Q: The target is an acetyltransferase family protein: MEFEKSENRFYKNNEEGKMIAEVTYVPAGDTKVILDHTFVDPSLRGQGIAGQLVKRVVDEMRVEGKKIVPLCPFAKAEFDRKPEYKDIEA

The starting minibinder is: SPEELRRWEAHRRLRRAATRVMIVQGMPPPELPDFQPDDGAPAARRFARVMEDFLRRAAAQPGADPALVADLRAQIRRFKRVLLGEQ

A: All the structures and binding effects discussed here are computed, not measured.

Q: What do the binder edits P29A and F35L do to affinity?

A: They lower predicted affinity. P29 rests against the target's L71, while F35 only grazes its H37. The variant cannot be placed reliably on the target, and neither edit can be blamed alone.

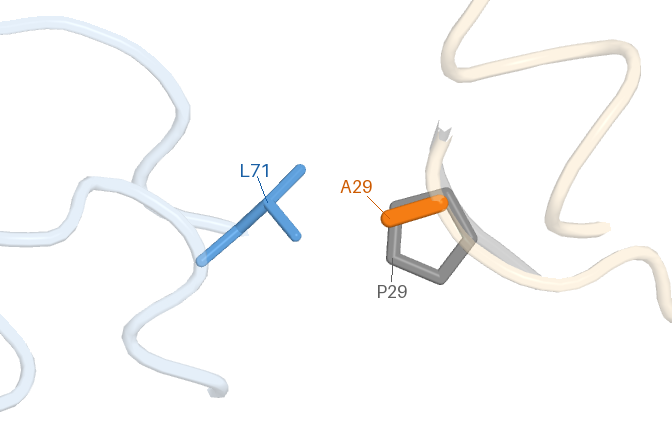
P29A overlaid on the earlier pose near target L71, with the old side chain gray, the new one orange and the target blue. The close-ups each come from a single predicted structure, whose polar contacts are dashed; the text counts only contacts that most of the models share.

Q: Can I order W8I without worrying about losing binding?

A: No, predicted binding drops sharply. W8, in the binder's first helix, lies against target M19 and F39. With isoleucine no convincing complex emerges, perhaps because the short, branched side chain cannot span that patch.

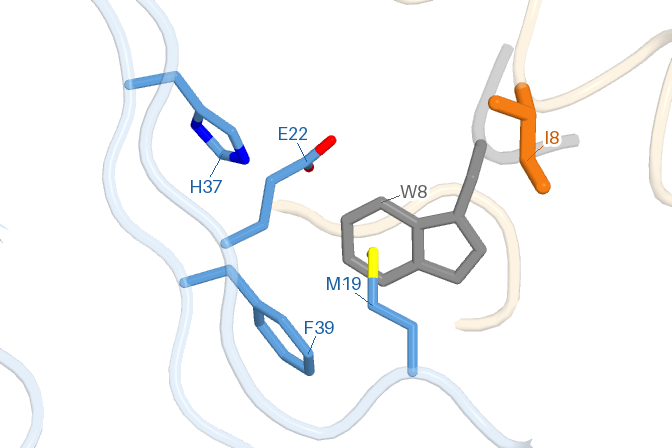
W8I beside target M19, E22, H37 and F39.

Q: Weaker or stronger: the binder with R12L?

A: Much weaker, as predicted. R12, in the first helix, forms a salt bridge with target E22 and touches the target's T24 and similarly charged R9. Leucine leaves the binding mode uncertain, possibly for lack of arginine's reach or charge.

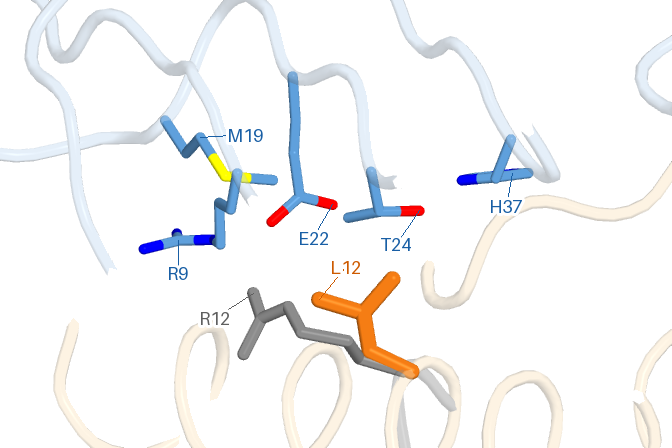
R12L overlaid on the earlier pose, near target R9, E22 and T24.

Q: Is the P42E variant worse at binding than the running best?

A: No, it is predicted to be better, and becomes the running best. Neither residue at this second-helix position keeps contact with the target. Elsewhere, binder T19 gains a hydrogen bond to target D36, and binder Q36 loses one to target H37. The benefit seems indirect.

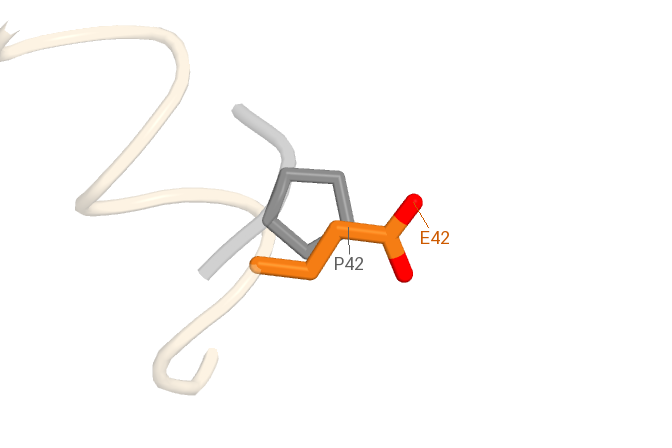
P42E, with no target residue close enough to show.

Q: What does R12W with I23N do to affinity?

A: It greatly lowers predicted affinity, leaving no dependable pose. Tryptophan cannot keep R12's salt bridge to target E22, and asparagine puts a polar group where the first helix's I23 meets the target's nonpolar A28 and I34. Either could be responsible.

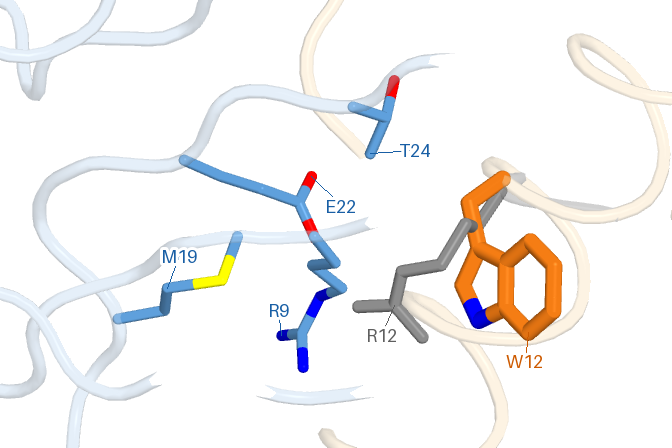
R12W overlaid on the earlier pose, near target R9, M19, E22 and T24.

Q: Can I order W8H and expect to keep binding?

A: No, binding is expected to drop. Histidine still meets target M19 and F39, as tryptophan does, but its smaller, more polar ring may cover them less well.

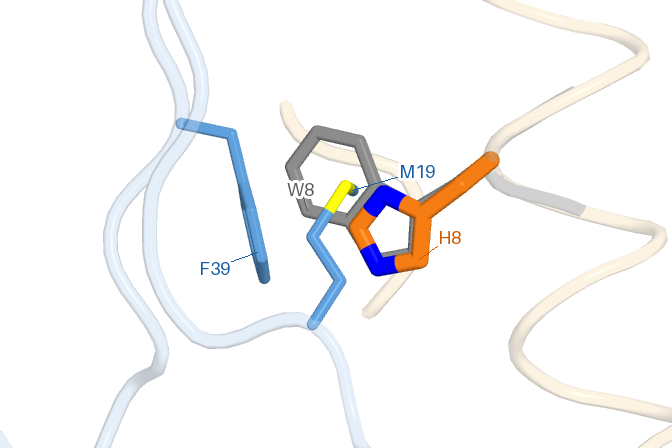
W8H near target M19 and F39, with the old binder overlaid on the new pose.

Q: Weaker or stronger: R12L, now alongside P42E?

A: Again much weaker in the prediction. Leucine cannot pair with target E22 as arginine does, and again no reliable placement emerges.

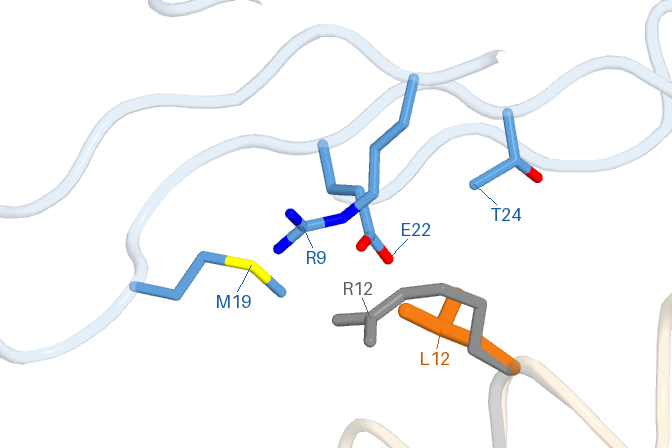
R12L overlaid on the earlier pose, near target R9, M19, E22 and T24.

Q: Is the variant with D38G and Q75N worse than the running best?

A: Yes, it is predicted to be worse. The binder's loop residue D38 brushes target K18, a contact glycine loses, while position 75, in the third helix, has no lasting contact either way. Glycine may loosen the loop, but the edits are not separated.

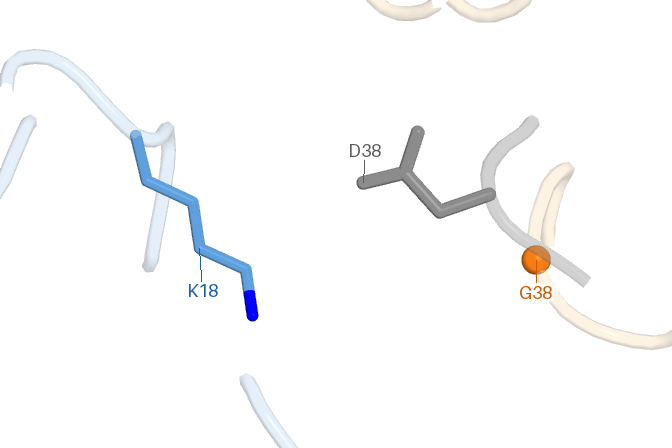
D38G beside target K18.

Q: What does R15I do to affinity?

A: It lowers computed affinity steeply. R15, in the first helix, leans on target H37, and with isoleucine the complex is poorly defined. The site may need a longer, charged side chain.

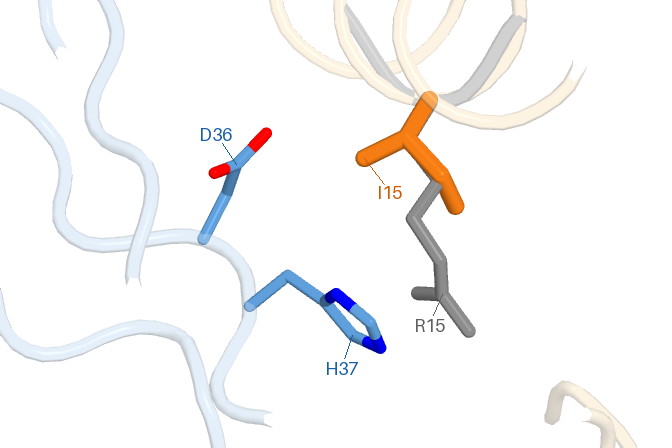
R15I overlaid on the earlier pose, near target D36 and H37.

Q: Can I order R15S without risking binding?

A: No, predicted binding falls. Instead of resting on target H37, serine only skims it and the target's D36 and L71. The binder shifts: its R16 gains a salt bridge to target D36, and its P29 and P30 meet target V69 and L71 respectively, while its R12 stops leaning on target R9. The new contacts apparently do not compensate.

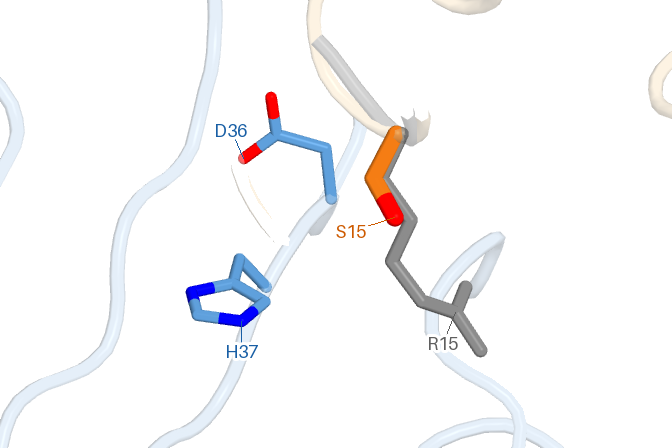
R15S near target D36 and H37, with the old binder overlaid on the new pose.

Q: Weaker or stronger: the binder with D38E?

A: Stronger by prediction, so D38E joins P42E in the running best. Aspartate's faint contact with target K18 gives way to a glutamate near the target's D41. Like charges ordinarily repel, so the contacts do not explain the gain.

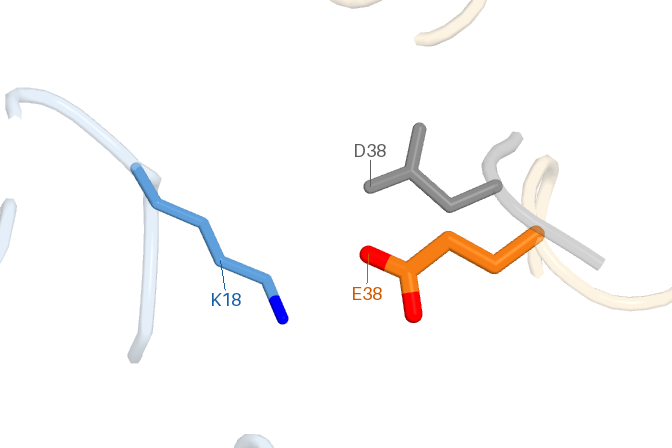
D38E beside target K18.

Q: Does the variant with R15H and F35V bind worse than the running best?

A: Yes, far worse as modelled, with no trustworthy pose. Both original residues meet target H37, F35 only lightly. The earlier R15 edits make that position a suspect, but F35V may contribute.

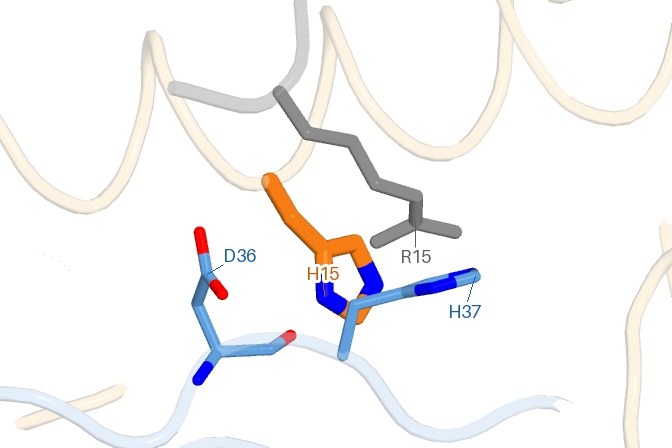
R15H beside target D36 and H37.

Q: What does W8H do to affinity with D38E present?

A: It again lowers predicted affinity. Histidine keeps the contacts with target M19 and F39. Binder R15 gains a hydrogen bond to target H37, binder Q36 gains one to the target's T38 backbone, and binder E38 reaches target F39. These additions apparently cannot replace the larger ring.

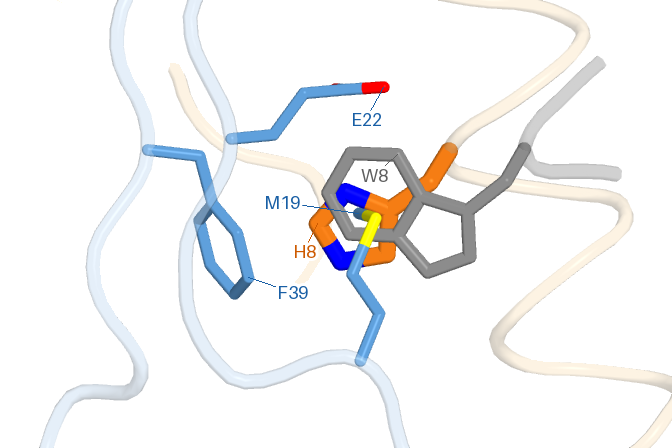
W8H beside target M19, E22 and F39.

Q: Can I order T19V with Q75N without losing binding?

A: Yes, predicted binding improves greatly, and both enter the running best. In the first helix, valine gives up threonine's hydrogen bond to target D36 but stays against the target's V26 and I34, nonpolar neighbors that suit a methyl group better than a hydroxyl. Binder W8 and H11 gain contact with target H37, and binder R15 hydrogen-bonds to the target's D36 backbone, while binder R12 parts from target R9 and E22. Position 75 still has no stable contact, so T19V is the likelier cause, though it is not isolated.

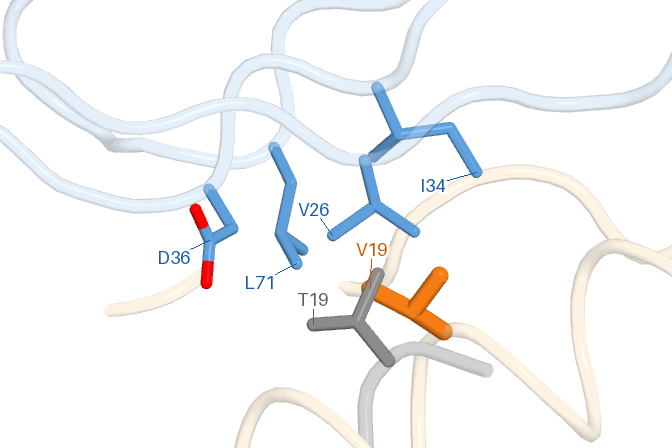
T19V beside target V26, I34, D36 and L71.

Q: Weaker or stronger: the binder with W8Y?

A: Much weaker, by prediction. Tryptophan covers target M19, H37 and F39, whereas tyrosine merely grazes target E22, and binder H11 loses target H37 too. An aromatic ring alone seems insufficient.

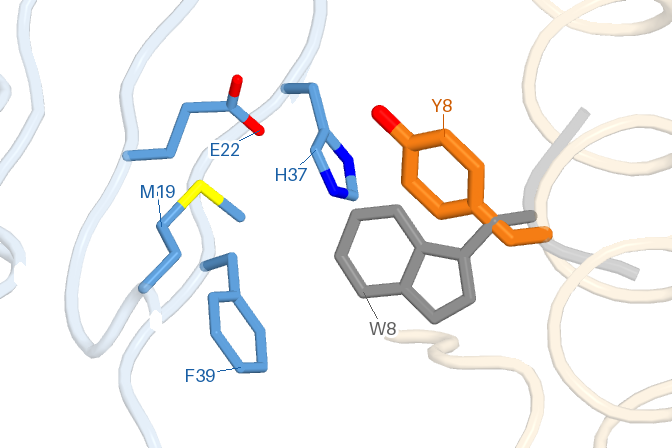
W8Y beside target M19, E22, H37 and F39.

Q: Is the M22F variant worse than the running best?

A: Yes, it is predicted to be far worse. M22, in the first helix, nestles against target I34 and L71, while phenylalanine hardly reaches I34. The binder moves, bringing its R12 back to target R9 and E22, but its W8 loses target H37, and its R15 packing and R16 salt bridge with target D36 disappear. A rigid ring may not fit where flexible methionine does.

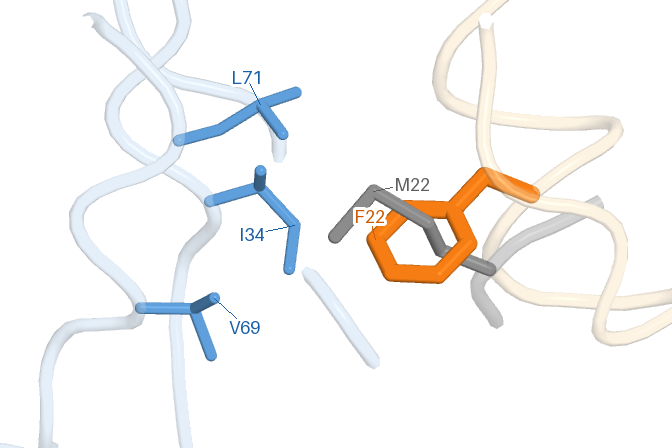
M22F beside target I34, V69 and L71.

Q: What does R15S do to affinity in this running best?

A: It lowers predicted affinity sharply. Arginine now lies against target D36 and H37, holding D36 through a salt bridge and a backbone hydrogen bond. Serine only brushes target D36 and L71. Binder W8 loses target M19, and binder Q36 loses its hydrogen bonds to target H37 and T38, although binder R16 gains one to target T24. R15 thus appears to anchor its surroundings.

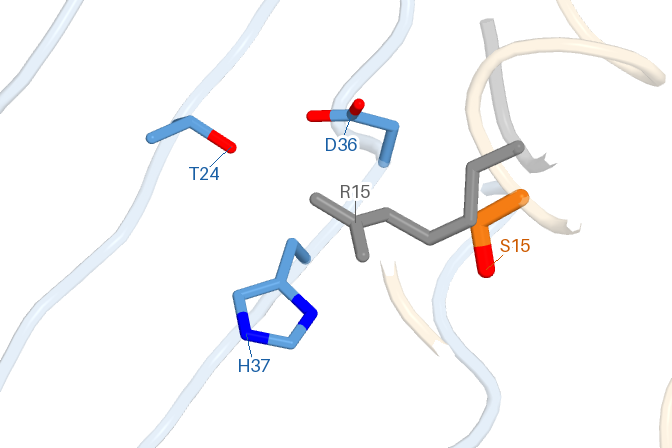
R15S beside target T24, D36 and H37.

Q: Can I order W8R with Q61A without worrying about binding?

A: Yes, binding is predicted to hold about steady, and the running best stays unchanged. Arginine retains only glancing contact with target M19 and F39, and binder positions 8 and 11 both lose target H37. Loop position 61 has no persistent contact either way. The contacts do not explain this tolerance, and compensation by Q61A is possible.

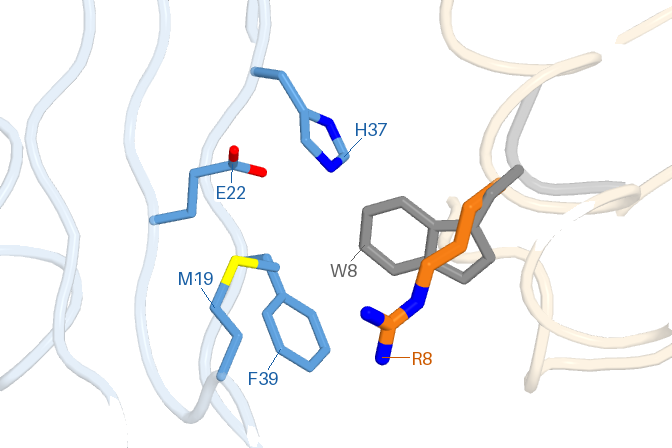
W8R beside target M19, E22, H37 and F39.

Q: Which design is best overall?

A: The one carrying T19V, D38E, P42E and Q75N, predicted to bind far better than the start through a confidently modelled interface: SPEELRRWEAHRRLRRAAVRVMIVQGMPPPELPDFQPEDGAEAARRFARVMEDFLRRAAAQPGADPALVADLRANIRRFKRVLLGEQ

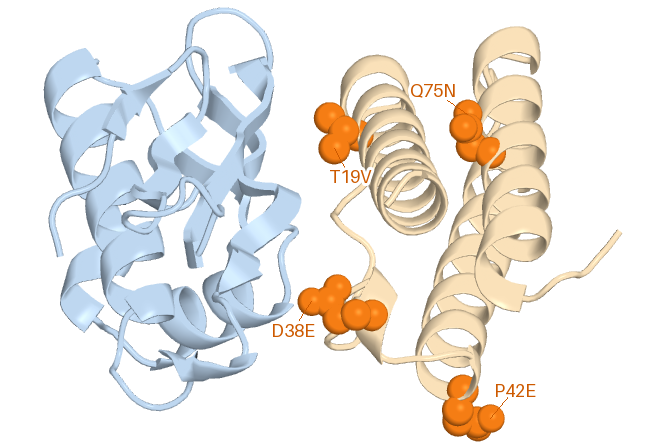
The final complex, with the target pale blue, the binder pale orange and side chains that differ from the start as orange spheres.

Q: What does this target want from a binder?

A: The predictions favor a first helix combining charged and nonpolar contacts. Arginines at binder positions 15 and 16 pair with target D36. Valine at 19, methionine at 22 and isoleucine at 23 cover the target's nonpolar V26, A28, I34 and L71. Tryptophan at 8 spans target M19, H37 and F39, with binder H11 also on H37. In the following loop, binder P29, P30 and L32 gather around target L71, and binder Q36 hydrogen-bonds to target H37 and T38. Glutamates at binder positions 38 and 42 are favored for unclear reasons.

The predictions argue against isoleucine or serine at binder position 15, phenylalanine at 22, and isoleucine, histidine or tyrosine at 8, although arginine there is tolerated alongside Q61A. They also favor keeping binder R12: its salt bridge is absent from the final design, but every earlier variant replacing it fares far worse.